The starting design is a 79-residue minibinder that lays two helices and their connecting loop against its target, Peroxiredoxin-5. All structures and outcomes here are model predictions, not experimental results.

Target sequence: MTIKEGDSLPDVEIFDGEPGKKIKVTELFKGKKGILIAVPGAFTPGCSQKHLPSYVKKYDDITAKGVEVIACISVNDPFVMASWGKDQNVGDKIHMLADPEGKFTKAMGLELAANPVLGNARSKRYSAIVDDGVITKLNVEPDGTGTTCSLSDEILKSL

Starting design: SRELRRLKRLLRALRAHMRGRRAKIRELRRLIREGEDGPYPELTRAEKEEKLAIMEREYRALERYRAEIEREIRELEAQ

A model of the two together, with the target as the first chain:
Amino acid sequence: MTIKEGDSLPDVEIFDGEPGKKIKVTELFKGKKGILIAVPGAFTPGCSQKHLPSYVKKYDDITAKGVEVIACISVNDPFVMASWGKDQNVGDKIHMLADPEGKFTKAMGLELAANPVLGNARSKRYSAIVDDGVITKLNVEPDGTGTTCSLSDEILKSL
Amino acid sequence: SRELRRLKRLLRALRAHMRGRRAKIRELRRLIREGEDGPYPELTRAEKEEKLAIMEREYRALERYRAEIEREIRELEAQ
Repeated sequence: MTIKEGDSLPDVEIFDGEPGKKIKVTELFKGKKGILIAVPGAFTPGCSQKHLPSYVKKYDDITAKGVEVIACISVNDPFVMASWGKDQNVGDKIHMLADPEGKFTKAMGLELAANPVLGNARSKRYSAIVDDGVITKLNVEPDGTGTTCSLSDEILKSL
Repeated sequence: SRELRRLKRLLRALRAHMRGRRAKIRELRRLIREGEDGPYPELTRAEKEEKLAIMEREYRALERYRAEIEREIRELEAQ
């Protein structure tokens, strides 16, 4: 089943920043208004040039609207996600979450079909507003990879 | 110190991870050079090259991360 607005985030473990830091996604958002974005892969052009940078650029505007946590998840290993966060200069602004086995992404029902270059199933690109673990807004790219409705300017309209 | 031991464990894990990645990069380079499919019969040569470019970009970022950890260790050891 595909996740929808009103659903709770899956209670699945992921890595936050490094391989020694396993957390459940729900704990990250517990009691907080947050944003979760997902990308098909770290170090790919759309993710590195448009999607993640838009949230870094608008961080102050987003937090002024009451957002307390911003996270970016990808089906990548935690070393790659940590390295990508450093390359993108996210600092402490955005949690770089690794879903290396794709369990969280599968539980969301938002797996990206067939991308032979990236290999294993990846995540469709999306952005979500999350309130205490419940999705209140969900923008999934229609083709799974575009950089349109999931960018920060669109999510700001719903904050 | 506790932080120094943590960083050393992280560095060992990172180095091991990078060795595995380097091996996969070398094999993909060989497959492209020799015109072989290996585990990627569905990829064109251009798609194999795109995959390699992504893997190499990731590896260069891992090199920078490793250097940062190494620097932090040196700084703590000098205290």

The binder's first helix runs past the target's Glu18, Pro19, Asp77 and Phe79, and its loop rests on the target's Pro116 and Val117. The second helix stretches across the target from Val117, over Phe43, to Lys86 and Asp87. Each round makes one edit to the working design, the best so far, and is judged against it.

Problem: What happens to affinity for the target when A13I is introduced into the binder?

Solution: Predicted affinity falls. Ala13, on the binder's first helix, lies against the target's Phe79, and isoleucine reaches no further partner. The space beside the ring may suit a methyl group better than a bulky branched chain. Alanine stays.

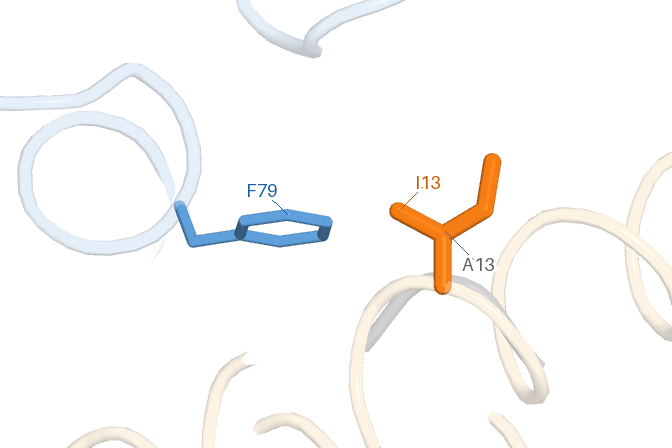
A13I beside target Phe79, with the old side chain in gray, the new one in orange and the target in blue. Here and below, any dashes link polar atoms that lie close in one sampled model; the discussion ignores those that don't recur across predictions.

Problem: Does R21E leave the binder's affinity intact?

Solution: No, modelled affinity drops. The binder's Arg21, further along the first helix, forms a salt bridge with the target's Asp77, whereas glutamate finds no lasting contact. Replacing a complementary charge with a like one probably explains the loss, and arginine is kept.

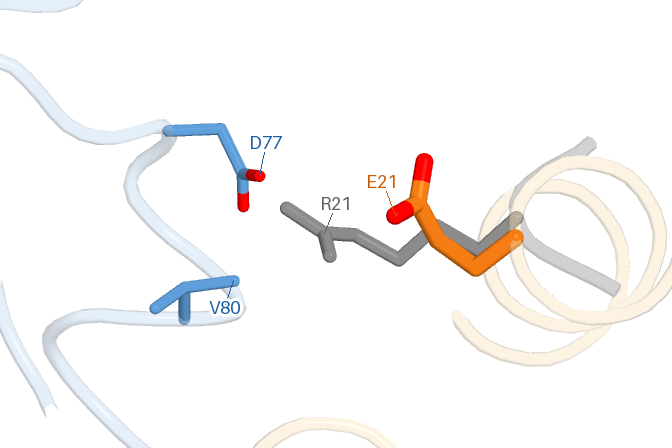
R21E, shown with target Asp77 and Val80.

Problem: Is A13V an upgrade?

Solution: No, a predicted downgrade. Valine meets the target's Phe79 just as alanine does. Like isoleucine, it branches close to the backbone and is less comfortable in a helix, so either crowding or weaker helix formation could be responsible. The binder retains Ala13.

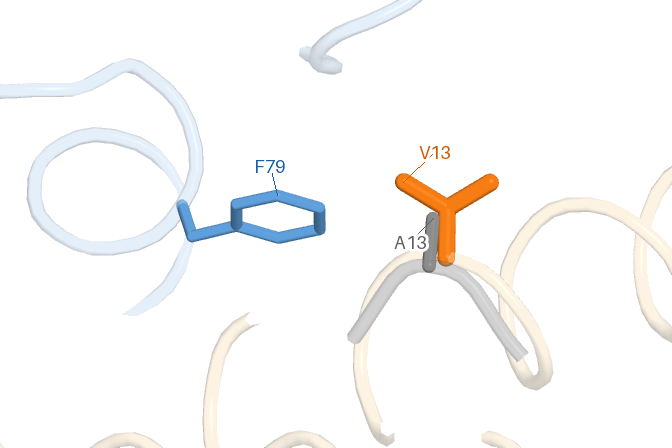
A13V next to the target's Phe79.

Problem: Does L43M favour or disfavour binding to the target?

Solution: It favours binding in the model, and L43M enters the working design. This binder loop residue touches the target's Pro116 and Val117 both before and after, so the contacts alone do not explain the gain. Flexible, unbranched methionine may settle more easily on that nonpolar patch.

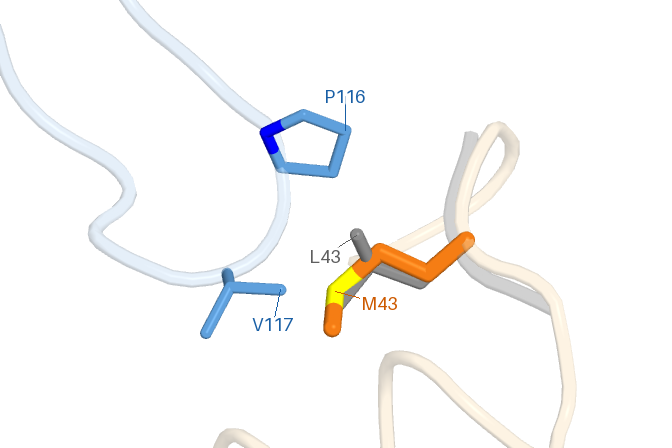
L43M with the target's Pro116 and Val117.

Problem: How does affinity respond when I54K is introduced?

Solution: It is predicted to fall, so the edit is dropped. Ile54, on the binder's second helix, only grazes the target's Ala42, Phe43, Thr44, Val117 and Leu118. Lysine packs against Leu118 but brings its positive charge near the target's Arg122, and binder Arg57 stops packing on target Phe43. A charge seems poorly suited to this largely nonpolar spot with an arginine nearby.

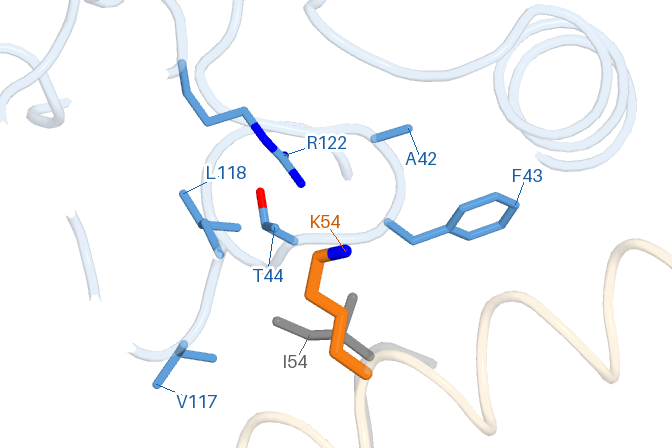
I54K among target Ala42, Phe43, Thr44, Val117, Leu118 and Arg122.

Problem: Is affinity preserved after L10H?

Solution: No, computed affinity drops sharply. Leu10, on the binder's first helix, rests on the target's Pro19. Histidine keeps that contact and adds target Phe79, while binder Tyr65 gains target Ser83. The extra contacts do not account for the loss; perhaps burying a polar ring between nonpolar residues is costly. Leucine remains.

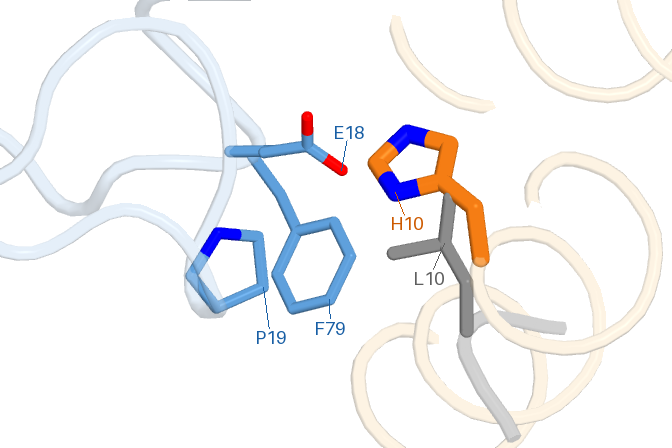
L10H near the target's Glu18, Pro19 and Phe79.

Problem: Does E47D count as an upgrade?

Solution: No, the prediction is more of a sidegrade. Glu47, early in the binder's second helix, leans on the target's Val117, and the shorter aspartate does likewise with the same charge. That difference in reach appears unimportant, and the working design keeps glutamate.

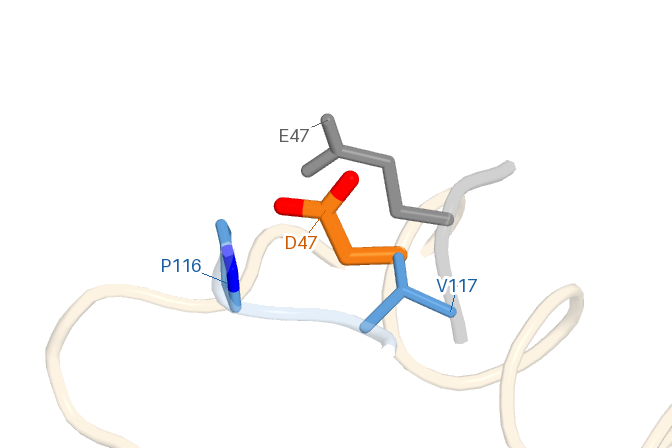
E47D alongside target Pro116 and Val117.

Problem: Does A61F help or hinder binding?

Solution: It is expected to hinder binding and is set aside. Ala61, on the binder's second helix, sits against the target's Phe43. Phenylalanine also reaches target Asp87, and binder Tyr65 picks up target Ser83, but the binder's Arg57 and Glu58 both lose their packing on Phe43. The large ring probably crowds its neighbours off that surface.

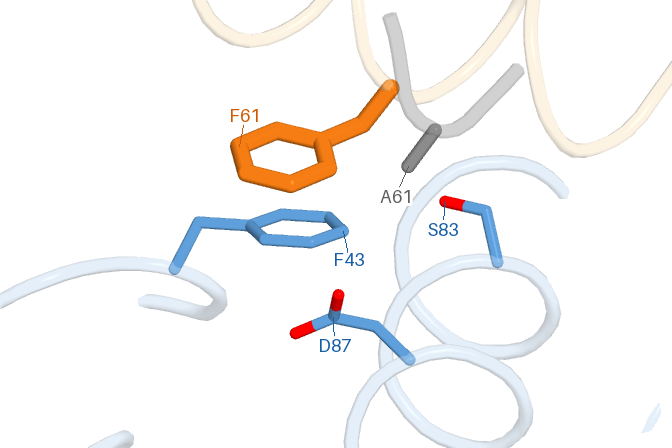
A61F with target Phe43, Ser83 and Asp87.

Problem: What does Y65E do to affinity for the target?

Solution: Predicted affinity falls steeply. Tyr65, late in the binder's second helix, covers Ala82 and Lys86 on a target helix. Glutamate still touches Lys86 and even forms a salt bridge with it, but gives up Ala82. An ion pair apparently cannot replace the broad aromatic surface, so tyrosine stays.

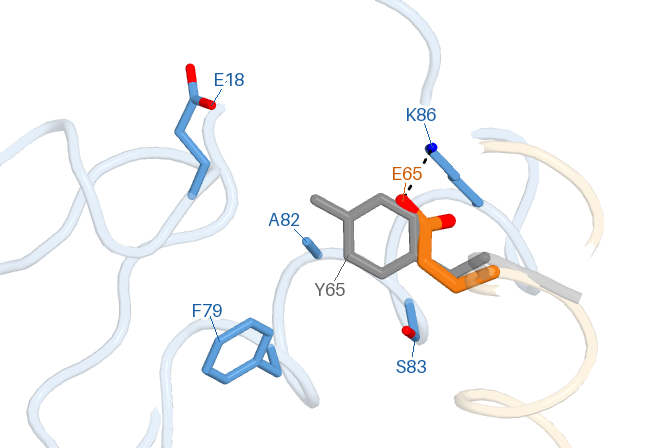
Y65E amid the target's Glu18, Phe79, Ala82, Ser83 and Lys86.

Problem: Does R64Y leave affinity intact?

Solution: No, modelled affinity drops by a wide margin. Arg64, on the binder's second helix, makes a salt bridge with the target's Asp87, while tyrosine has no stable partner on the target. That is the only contact change, though it need not be the cause of so large a loss. Arginine is retained.

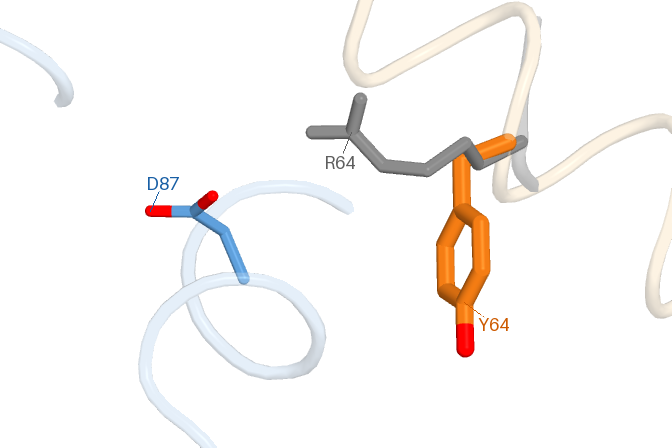
R64Y beside target Asp87.

Problem: Is I54L an upgrade?

Solution: Yes, a predicted upgrade, and I54L is carried forward with L43M. Where isoleucine only brushes the target, leucine packs against its Phe43, although binder Arg57 loses its own packing on that ring. Moving the branch one carbon outward plausibly improves the fit while keeping the site nonpolar.

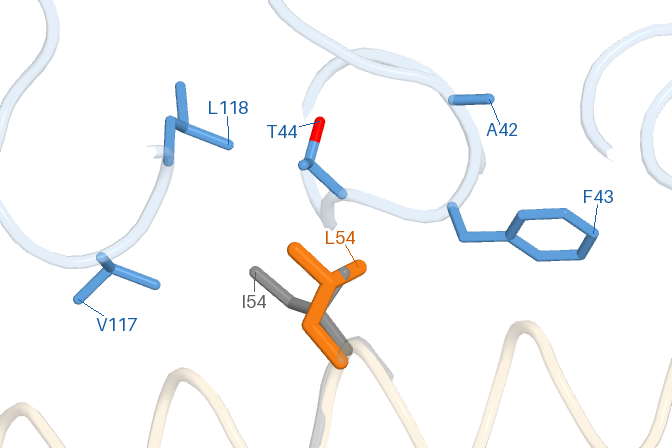
I54L surrounded by target Ala42, Phe43, Thr44, Val117 and Leu118.

Problem: Does A61G favour or disfavour binding?

Solution: It favours predicted binding and joins the working design. Alanine's packing on target Phe43 gives way to glancing contact with target Phe43, Ser83 and Asp87. Nearby, binder Leu62 takes over from Glu58 in touching target Val80, and binder Tyr65 gains target Ser83. Glycine usually destabilises a helix, but here it may let the surfaces settle closer, which also fits the result with phenylalanine.

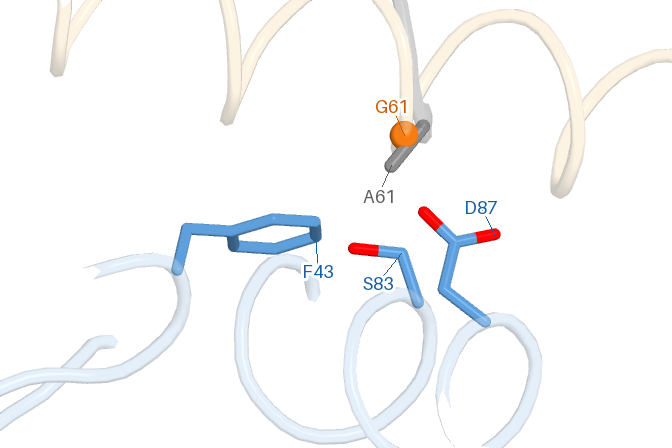
A61G facing the target's Phe43, Ser83 and Asp87.

Problem: What happens to affinity when K51M is introduced?

Solution: Computed affinity holds steady. Lys51, on the binder's second helix, packs against the target's Val117 and hydrogen bonds to its backbone. Methionine keeps only the packing, and binder Glu47 loses touch with target Pro116. The hydrogen bond may be worth little, or the greasier side chain may compensate. Lysine stays.

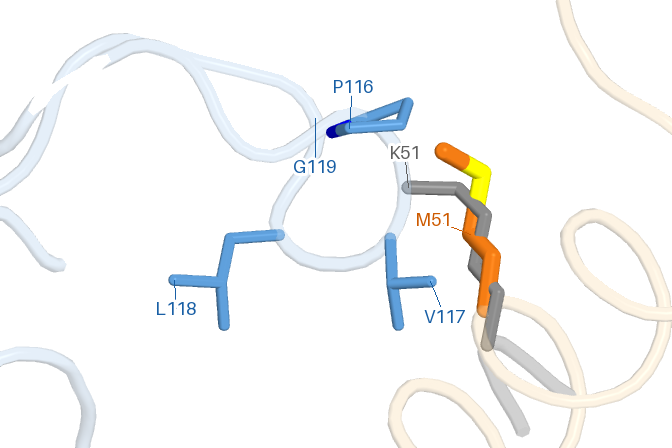
K51M with target Pro116, Val117, Leu118 and Gly119.

Problem: Does the binder keep its affinity with R64E?

Solution: Yes, predicted affinity is essentially intact, even though the salt bridge to target Asp87 is replaced by two negative charges close together. The bridge therefore looks dispensable in this working design. The tyrosine result, obtained before I54L and A61G, may reflect that side chain or that earlier setting. With nothing gained, the binder keeps Arg64.

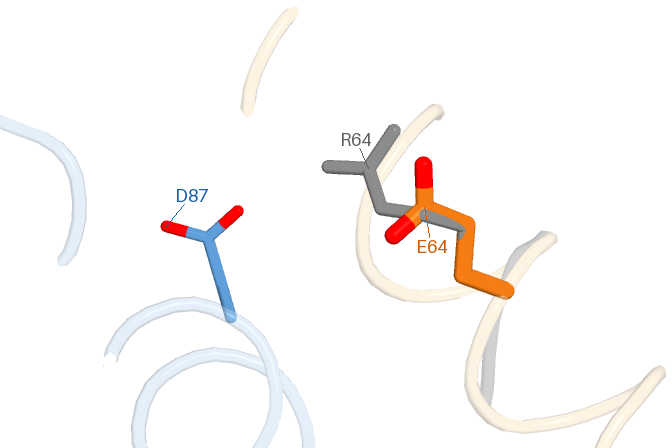
R64E near the target's Asp87.

Problem: Is R64H an improvement?

Solution: No, the model makes it a sidegrade, and it is not adopted. Histidine gives up the bridge to target Asp87 and forms no persistent contact in its place. This again suggests that the working design depends little on that pairing.

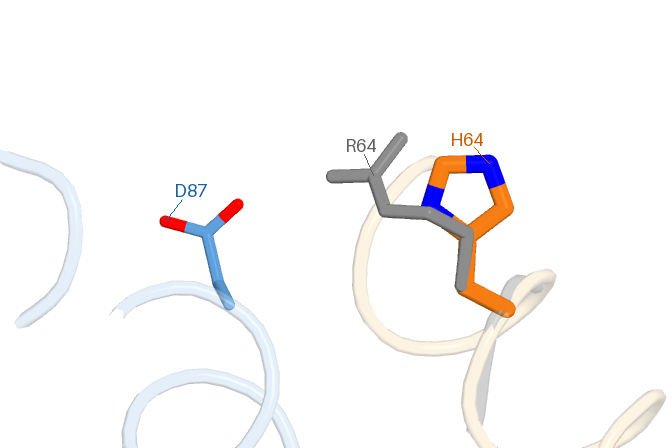
R64H, shown with target Asp87.

Problem: Does L54S work for or against binding?

Solution: It works against binding in the prediction. The binder's Leu54 now lies on the target's Phe43 and Thr44, and small, polar serine holds neither. Elsewhere, binder Met43 gains target Val117, binder Glu58 touches target Val80 and hydrogen bonds to target Asn76, and binder Glu47 loses target Pro116. These shifts seem not to repay the missing hydrophobic packing, so leucine remains.

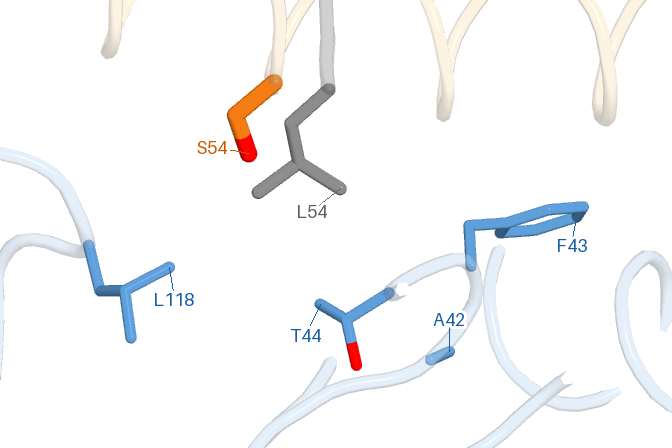
L54S among the target's Ala42, Phe43, Thr44 and Leu118.

Problem: What becomes of affinity with H17L?

Solution: It is predicted to stay about level. His17, on the binder's first helix, touches the target's Asp77 and Phe79 and hydrogen bonds to the former. Leucine keeps only Phe79. The binder's Leu10 and Tyr65 also reach that ring, with Tyr65 leaving target Ser83, and binder Glu58 gains target Val80. Added packing may offset the lost polar contact. Histidine is kept.

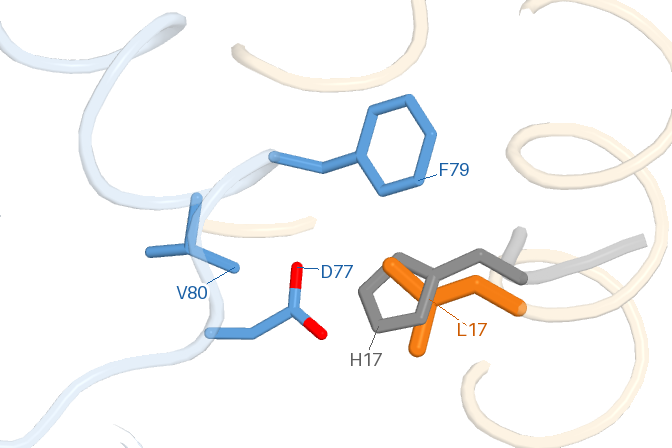
H17L with target Asp77, Phe79 and Val80.

Problem: Does E68Q leave affinity intact?

Solution: Yes, modelled affinity is about the same. Glu68, late in the binder's second helix, lies along the target's Lys86 and forms a salt bridge with it. Neutral glutamine keeps the packing without the bridge, suggesting that the charge adds little. The working design is unchanged.

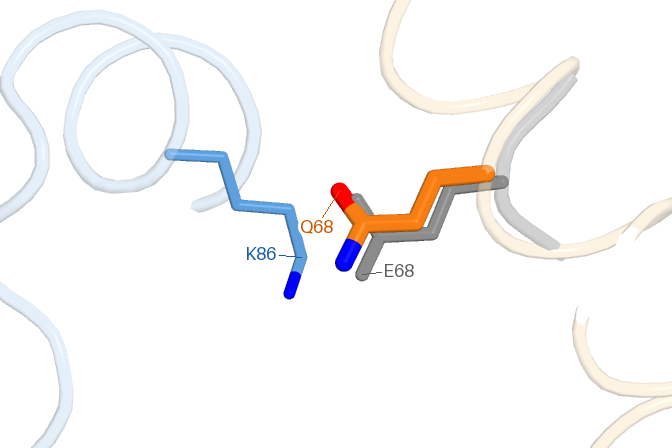
E68Q beside the target's Lys86.

The best design of the series carries L43M+I54L+A61G. It ranks far above the start in predicted binding, and its interface is modelled with confidence.

Final design: SRELRRLKRLLRALRAHMRGRRAKIRELRRLIREGEDGPYPEMTRAEKEEKLALMEREYRGLERYRAEIEREIRELEAQ

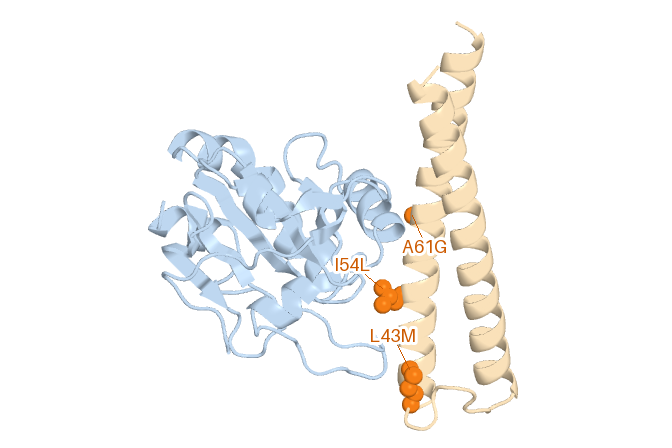
The whole final complex, with the target in pale blue, the binder in pale orange and the side chains that differ from the start as orange spheres.

Against this target, the predictions favour well-fitted nonpolar packing around its Phe43, Phe79 and the loop bearing Pro116 and Val117. On the binder, that means leucine at positions 10 and 54, methionine at 43 and an aromatic tyrosine at 65. Small residues are preferred opposite the two target rings, with alanine at binder position 13 and glycine at 61.

Among charged contacts, the predictions most clearly favour binder Arg21 opposite target Asp77. Binder positions 17, 47, 51 and 68 tolerate the substitutions tried, and position 64 accepts glutamate or histidine in the final setting. The binder changes to avoid are added bulk at 13 or 61, polar or charged residues at 10 or 54, glutamate at 21 or 65, and tyrosine at 64.